Student: The target is a cyclic nucleotide-binding domain-containing protein from Actinomycetota. Its sequence is: MATSSKTAAPRPTPAKKPGVRSLAKVPLFRGLSQTHLRSVAALAEEIRYSPGRMIVRTGTPGVAFYVIVEGNAKVLRGRIASAKGTWELGPGDFFGEMALLDGGPRTASVVAETPLTTIRIERASFRQMLRSEPDIALKLLETMAVRMRGLIGQPPL

The starting minibinder is: GEEEEEEEEEEELKEEIEELVKKFSEFMKDLEKYREMLSEAKEEGASGEEKKEIEKNRKDLKKDLEEFEKELEELIKKARR

A model of the two together, with the target as the first chain:
């Protein structure tokens, strides 16, 4: 039996396949057909985190895309001690969208504030889905663009 | 034939979507830089020059997103025919 290098103390939260009904509640996937929702479910894992758990850490590779189903999380800028520049994320929000890129280092950390349930899709699976499923790709891009418009519209300092 | 044209049109659509995904990925990089600049400015304060740069970045992002959304809308119409 060959074992690979040990990973850092990971999140021992059981992963499971999300139900189509659960996915349909997520704004990003709203409006997808039942067939498309099943395609997403086949690539996704539902993962729960205890409060205080780090989901992504600054400087680590972007390996997955996440959507929050339930609970809240905070986005922390690189240095945790200077957390005044944080954002709150809630149900329907997503993070790790850098999975659309080459998986470069994370620029921020994301920490569970409450018991948190996410839908996680690995980078390769996410990219494959966008390339092979035109209807899904267009819907997700449309939804992401709407959310990004809100972020840009905020006034500067 | 008709099958060859349909395959060619489907492949063209996938290529256009892939191009749009690349543009969105580049947009996301710029947005992340903007969010970082904004967060640092809120946490540590910003000079007049830094505030101007932040506002320029926001305006550029807004224009890029508008162009992206227009292209996306056209592609959605094409795909639904």
């Amino acid at each position: 039996m060959a074992t690979s290098s040990k990973t850092a103390a990971p999140r021992p939260t059981p992963a499971k396949k999300p139900g189509v009904r659960s996915l349909a509640k997520v704004p990003l996937f709203r409006g997808l057909s039942q067939t498309h929702l099943r395609s997403v479910a086949a690539l996704a894992e539902e993962i729960r985190y205890s409060p205080g758990r780090m989901i992504v850490r600054t400087g680590t590779p972007g390996v997955a895309f996440y959507v929050i189903v339930e609970g809240n999380a905070k986005v922390l800028r690189g240095r945790i001690a200077s957390a005044k520049g944080t954002w709150e994320l809630g149900p329907g929000d997503f993070f790790g969208e850098m999975a659309l890129l080459d998986g470069g280092p994370r620029t921020a950390s994301v920490v569970a504030e409450t018991p948190l349930t996410t839908i996680r899709i690995e980078r390769a699976s996410f990219r494959q889905m966008l390339r092979s499923e035109p209807d899904i790709a267009l819907k997700l891009l449309e939804t992401m663009a709407v959310r990004m418009r809100g972020l840009i519209g905020q006034p500067p300092l | 034939g008709e099958e060859e044209e349909e395959e060619e049109e489907e492949e063209e659509l996938k290529e256009e979507i892939e191009e749009l995904v690349k543009k969105f990925s580049e947009f996301m990089k710029d947005l992340e830089k903007y969010r970082e600049m904004l967060s640092e400015a809120k946490e540590e304060g910003a000079s007049g020059e830094e505030k101007k740069e932040i506002e320029k970045n926001r305006k550029d992002l807004k224009k890029d997103l508008e162009e992206f959304e227009k292209e996306l809308e056209e592609l959605i119409k094409k795909a639904r025919r």

Tutor: All structures and binding effects here are model predictions, so experiments might show something different.

Student: What does E69Y, in the binder's second helix, do?

Tutor: Predicted affinity falls sharply. E69 forms a salt bridge with target R149, and with tyrosine the binder has no reliable placement. Losing that charge pairing is a plausible cause, though the ring's bulk could also matter.

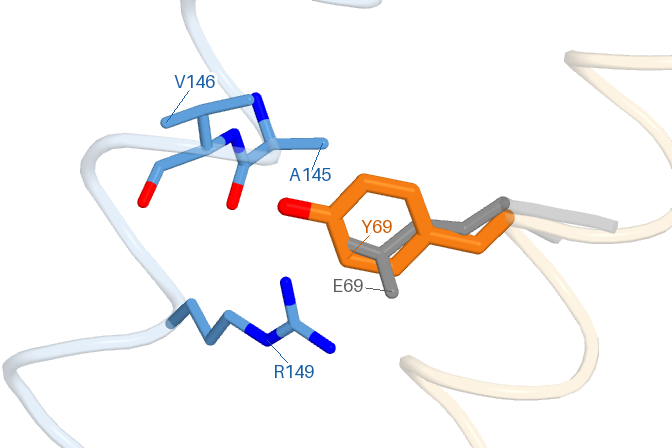
E69Y near target A145, V146 and R149, with the old side chain gray, the new one orange and target residues blue. Dashes in these pictures mark polar contacts in a single prediction; the text goes by what most predictions agree on, which may be fewer bonds.

Student: And I17K, in the first helix?

Tutor: It is predicted to destabilize the complex severely. I17 rests against target P134 and L138, while the lysine variant yields no trustworthy bound structure. This nonpolar patch probably cannot compensate for burying a charge.

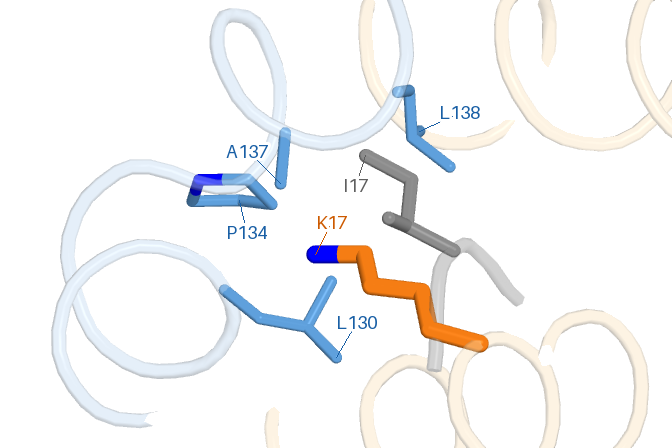
I17K beside target L130, P134, A137 and L138.

Student: How does I76P fare, near the end of the second helix?

Tutor: Predicted affinity is lower. I76 lies against target L138 and E142, but proline keeps no stable contact, and binder L72 also loses L138. Despite new contacts elsewhere, the shorter, helix-breaking residue seems to loosen this end of the interface.

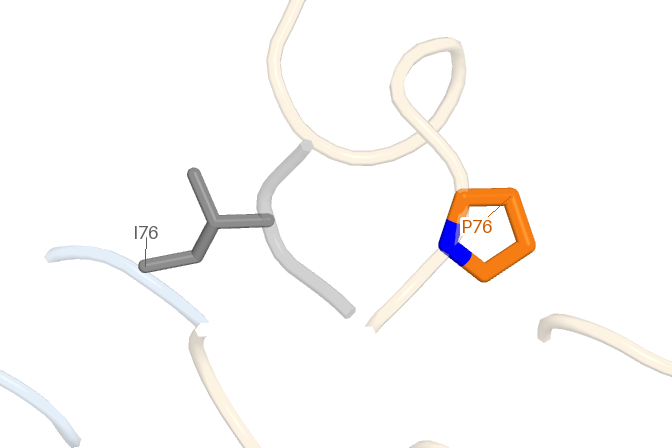
I76P, with the old binder overlaid on the new pose and no target residue near enough to draw.

Student: What happens with S25G in the first helix?

Tutor: Predicted affinity rises, making this the incumbent. Serine hydrogen-bonds to the backbone of target L100 and touches L101; glycine only grazes those residues and E97. However, binder V21 now reaches L100, E26 reaches L101 and M28 reaches F94, although F24 loses L100. Removing the side chain may let its neighbors settle more snugly, outweighing the lost bond.

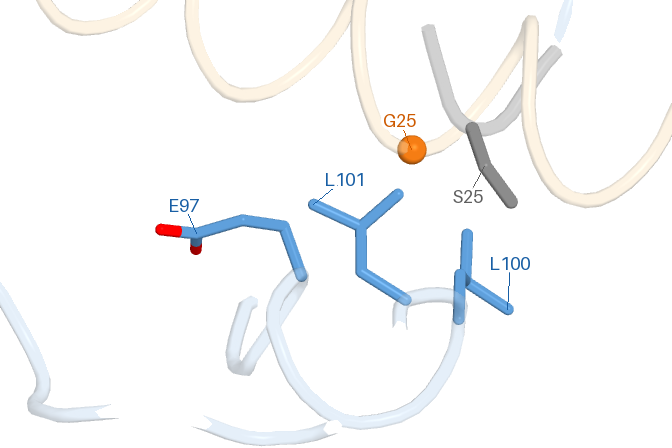
S25G facing target E97, L100 and L101.

Student: What about L65I, in the second helix?

Tutor: It is far inferior to the incumbent by the score. L65 nestles among target A145, R149 and I152, and with isoleucine the binding mode becomes uncertain. Both are equally large and hydrophobic, so shape is the likely issue: isoleucine branches next to the backbone and suits helices less well.

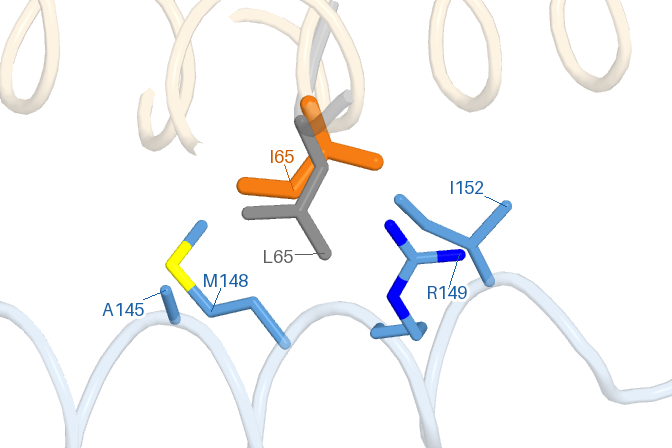
L65I among target A145, M148, R149 and I152.

Student: And L61W/L72N, along the same helix?

Tutor: Predicted affinity is much lower. L61 touches target I152, L72 covers L138, L141 and E142, and the double mutant finds no convincing pose. Tryptophan could crowd its site, or asparagine could leave the target's leucines poorly covered; this round cannot separate the two.

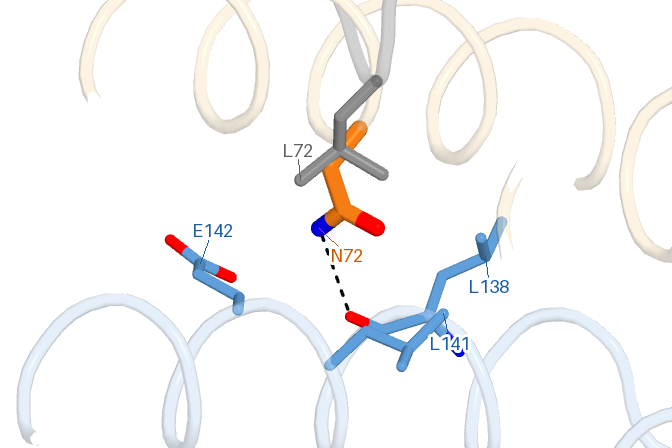
L72N beside target L138, L141 and E142.

Student: What does K14L do in the first helix?

Tutor: It brings a steep fall in predicted affinity. K14 leans on target P134, whereas leucine meets R131. Farther along, binder V21 trades L100 and L130 for L101, and K29 gains a salt bridge to D102. The helix may be sitting less favorably, but these contacts don't fully explain so large a loss.

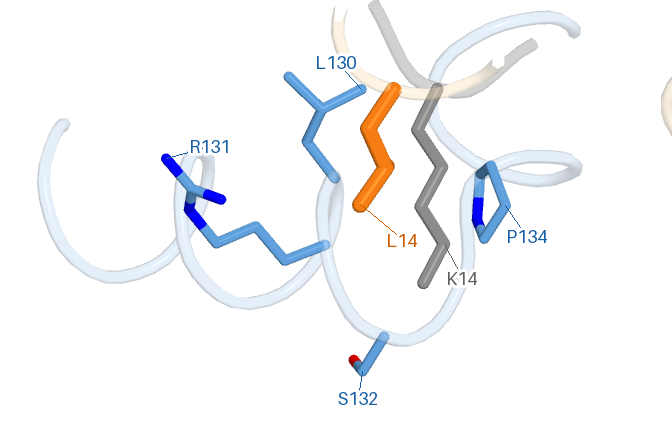
K14L near target L130, R131, S132 and P134.

Student: And E18V, one turn along?

Tutor: This is predicted to destabilize the complex greatly. E18 makes a salt bridge with target R131. Valine still touches that arginine but cannot balance its charge, which probably accounts for much of the drop.

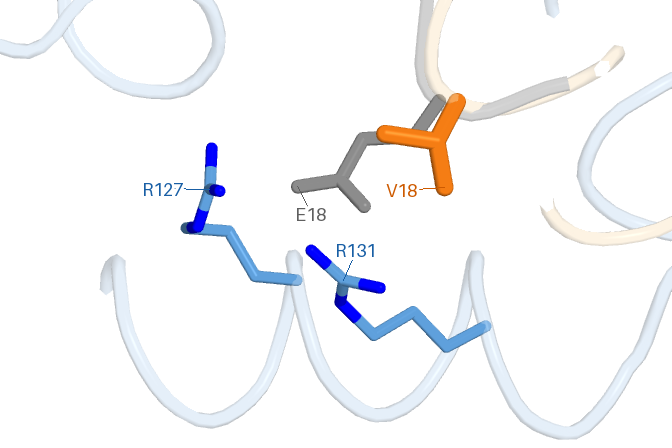
E18V opposite target R127 and R131.

Student: How about E36K/L72Q, one mutation in each helix?

Tutor: The pair is far inferior by the score. Beforehand, E36 touches target R77 and L72 contacts L138, L141 and E142; afterward, no dependable pose emerges. Lysine could repel R77, and glutamine puts a polar group against leucines. Both rounds that make position 72 polar go badly, but each includes another mutation, so the blame remains uncertain.

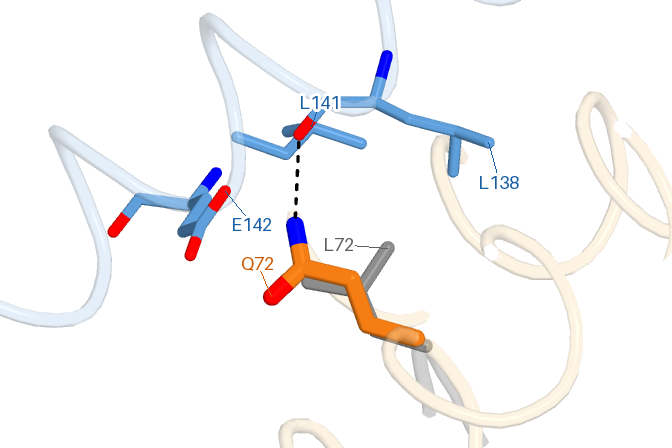
L72Q next to target L138, L141 and E142.

Student: What comes of E36F?

Tutor: Predicted affinity is higher, and the mutation joins S25G in the incumbent. Where glutamate touches only target R77, phenylalanine spreads over V75, L76, R77, G85, W87 and A108. The ring appears to fill a largely nonpolar patch on the target's strands and adjoining loops.

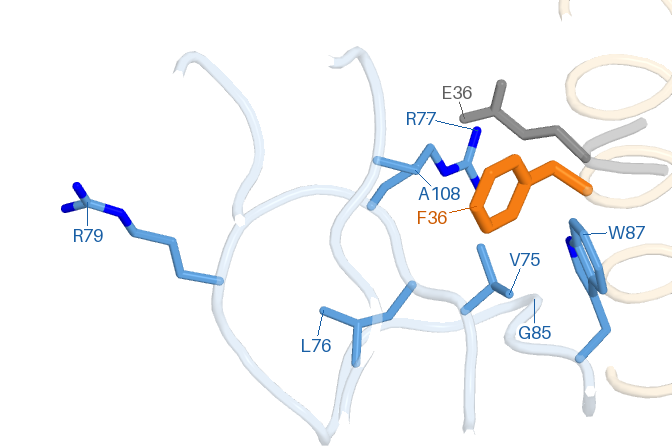
E36F among target V75, L76, R77, G85, W87 and A108.

Student: And E32D, a turn earlier in the first helix?

Tutor: Predicted affinity is essentially unchanged, so the incumbent stays. Both acids touch target W87 and sit near the like charge of E97. The shorter aspartate loses the hydrogen bond to T107, which suggests that bond contributes little.

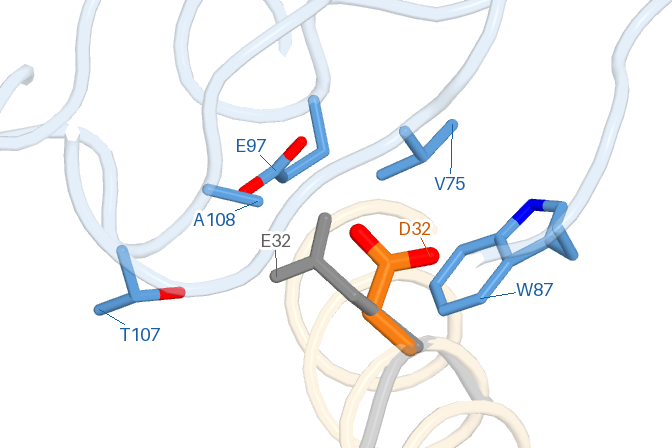
E32D near target W87, E97 and T107.

Student: What about E43A/K51G, toward the turn between the helices?

Tutor: By the score it is about level, and it isn't kept. E43 hydrogen-bonds to the backbone of target G85, and K51 just brushes L157. Neither replacement holds a lasting contact, so these peripheral interactions look dispensable.

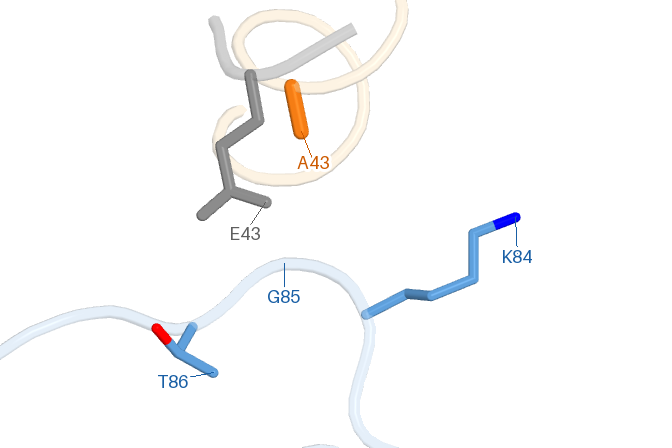
E43A beside target K84, G85 and T86.

Student: How does L38K do, in the first helix?

Tutor: Predicted affinity hardly moves, and leucine stays. L38 contacts P156 and L157 at the target's tail, while lysine retains only P156. At this edge, its carbon chain can presumably touch the proline while its charge remains in water.

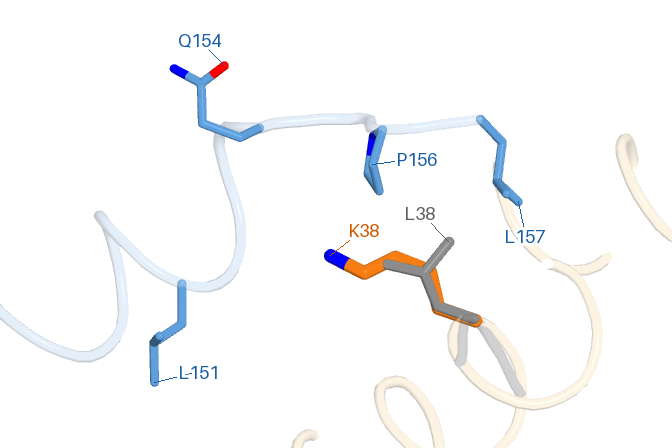
L38K near target L151, Q154, P156 and L157.

Student: And F24M/Y34W, both in that helix?

Tutor: Together they are predicted to stabilize the complex, and both enter the incumbent. Methionine keeps phenylalanine's contacts with target L141, M144, A145 and M148, while exchanging F94 for L100. Y34 only skims P156, whereas tryptophan lies against I152. A flexible chain may fit the hydrophobic core better, and a larger ring may cover more of its rim, but neither can be credited alone.

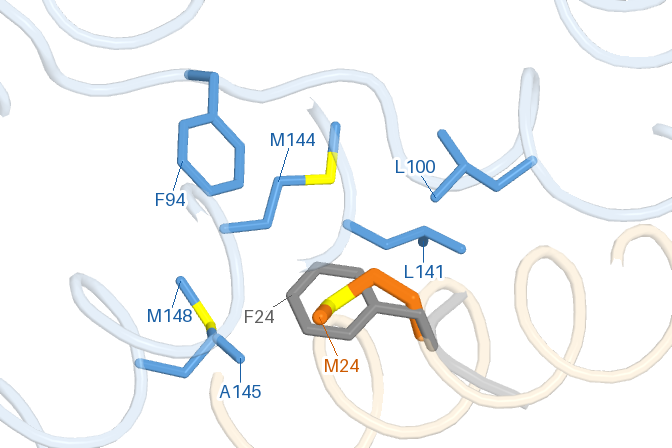
F24M among target F94, L100, L141, M144, A145 and M148.

Student: What does the neighboring R35I do?

Tutor: Predicted affinity stays about the same, so it isn't adopted. Isoleucine keeps arginine's contact with target W87 and adds P156, while binder S39 loses its hydrogen bond to the G85 backbone. The changes may offset each other, and the positive charge seems unnecessary.

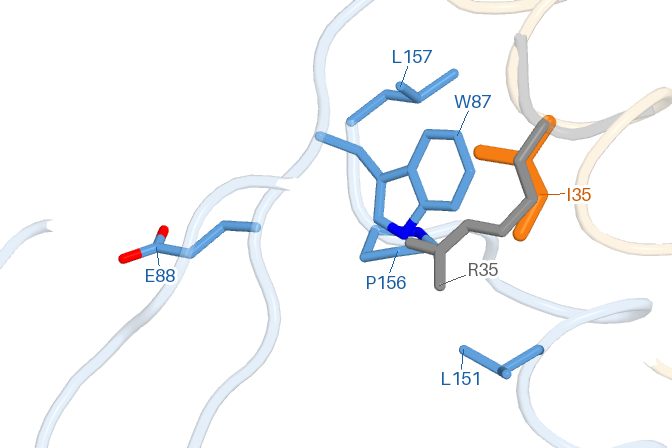
R35I near target W87, L151, P156 and L157.

Student: And E18D?

Tutor: It roughly ties by the score, leaving the incumbent in place. Aspartate preserves the salt bridge to target R131 and adds one to R127, with no clear benefit. Taken with E18V, this suggests that negative charge matters more here than length.

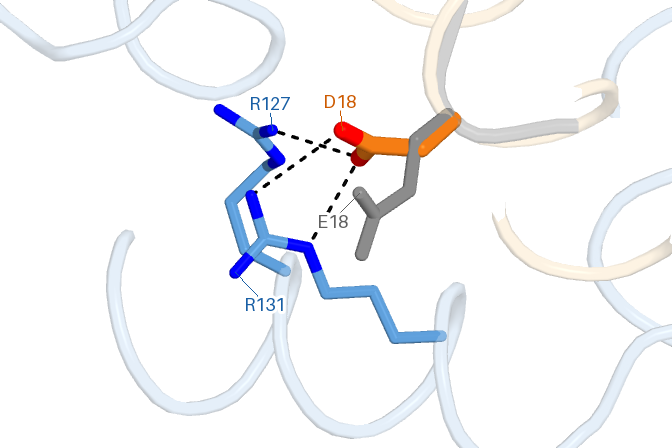
E18D facing target R127 and R131.

Student: Which design comes out best overall?

Tutor: The one carrying F24M/S25G/Y34W/E36F, with a confidently modelled interface and much higher predicted affinity than the start: GEEEEEEEEEEELKEEIEELVKKMGEFMKDLEKWRFMLSEAKEEGASGEEKKEIEKNRKDLKKDLEEFEKELEELIKKARR

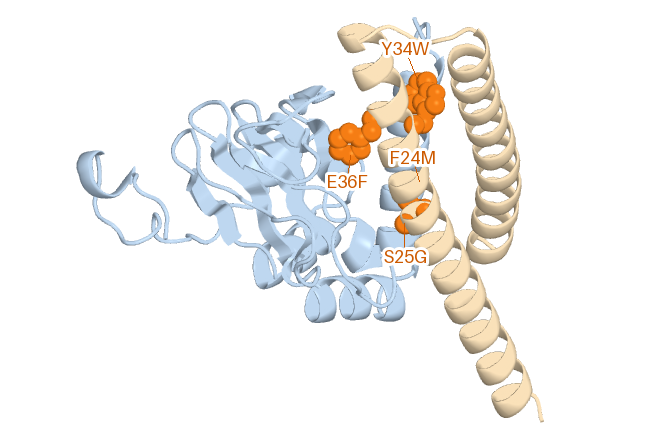
The whole final complex, with the target pale blue, the binder pale orange and side chains that differ from the start as orange spheres.

Student: So what does this target want from a binder?

Tutor: The predictions favor hydrophobic coverage of the target's helical face from P134 to I152. Binder I17, M24 and L65 serve there, probably with L72 and I76. Acids at binder positions 18 and 69 pair with target R131 and R149, and either acid suits 18.

They also favor glycine at 25 beside target L100 and L101, phenylalanine at 36 on the patch around V75 and W87, and methionine at 24 together with tryptophan at 34. Positions 32, 35, 38, 43 and 51 tolerate the substitutions tried.

The models argue against uncharged replacements for the acids at 18 and 69, lysine at 17, leucine at 14, isoleucine at 65 and proline at 76. With less certainty, they also discourage polar side chains at 72.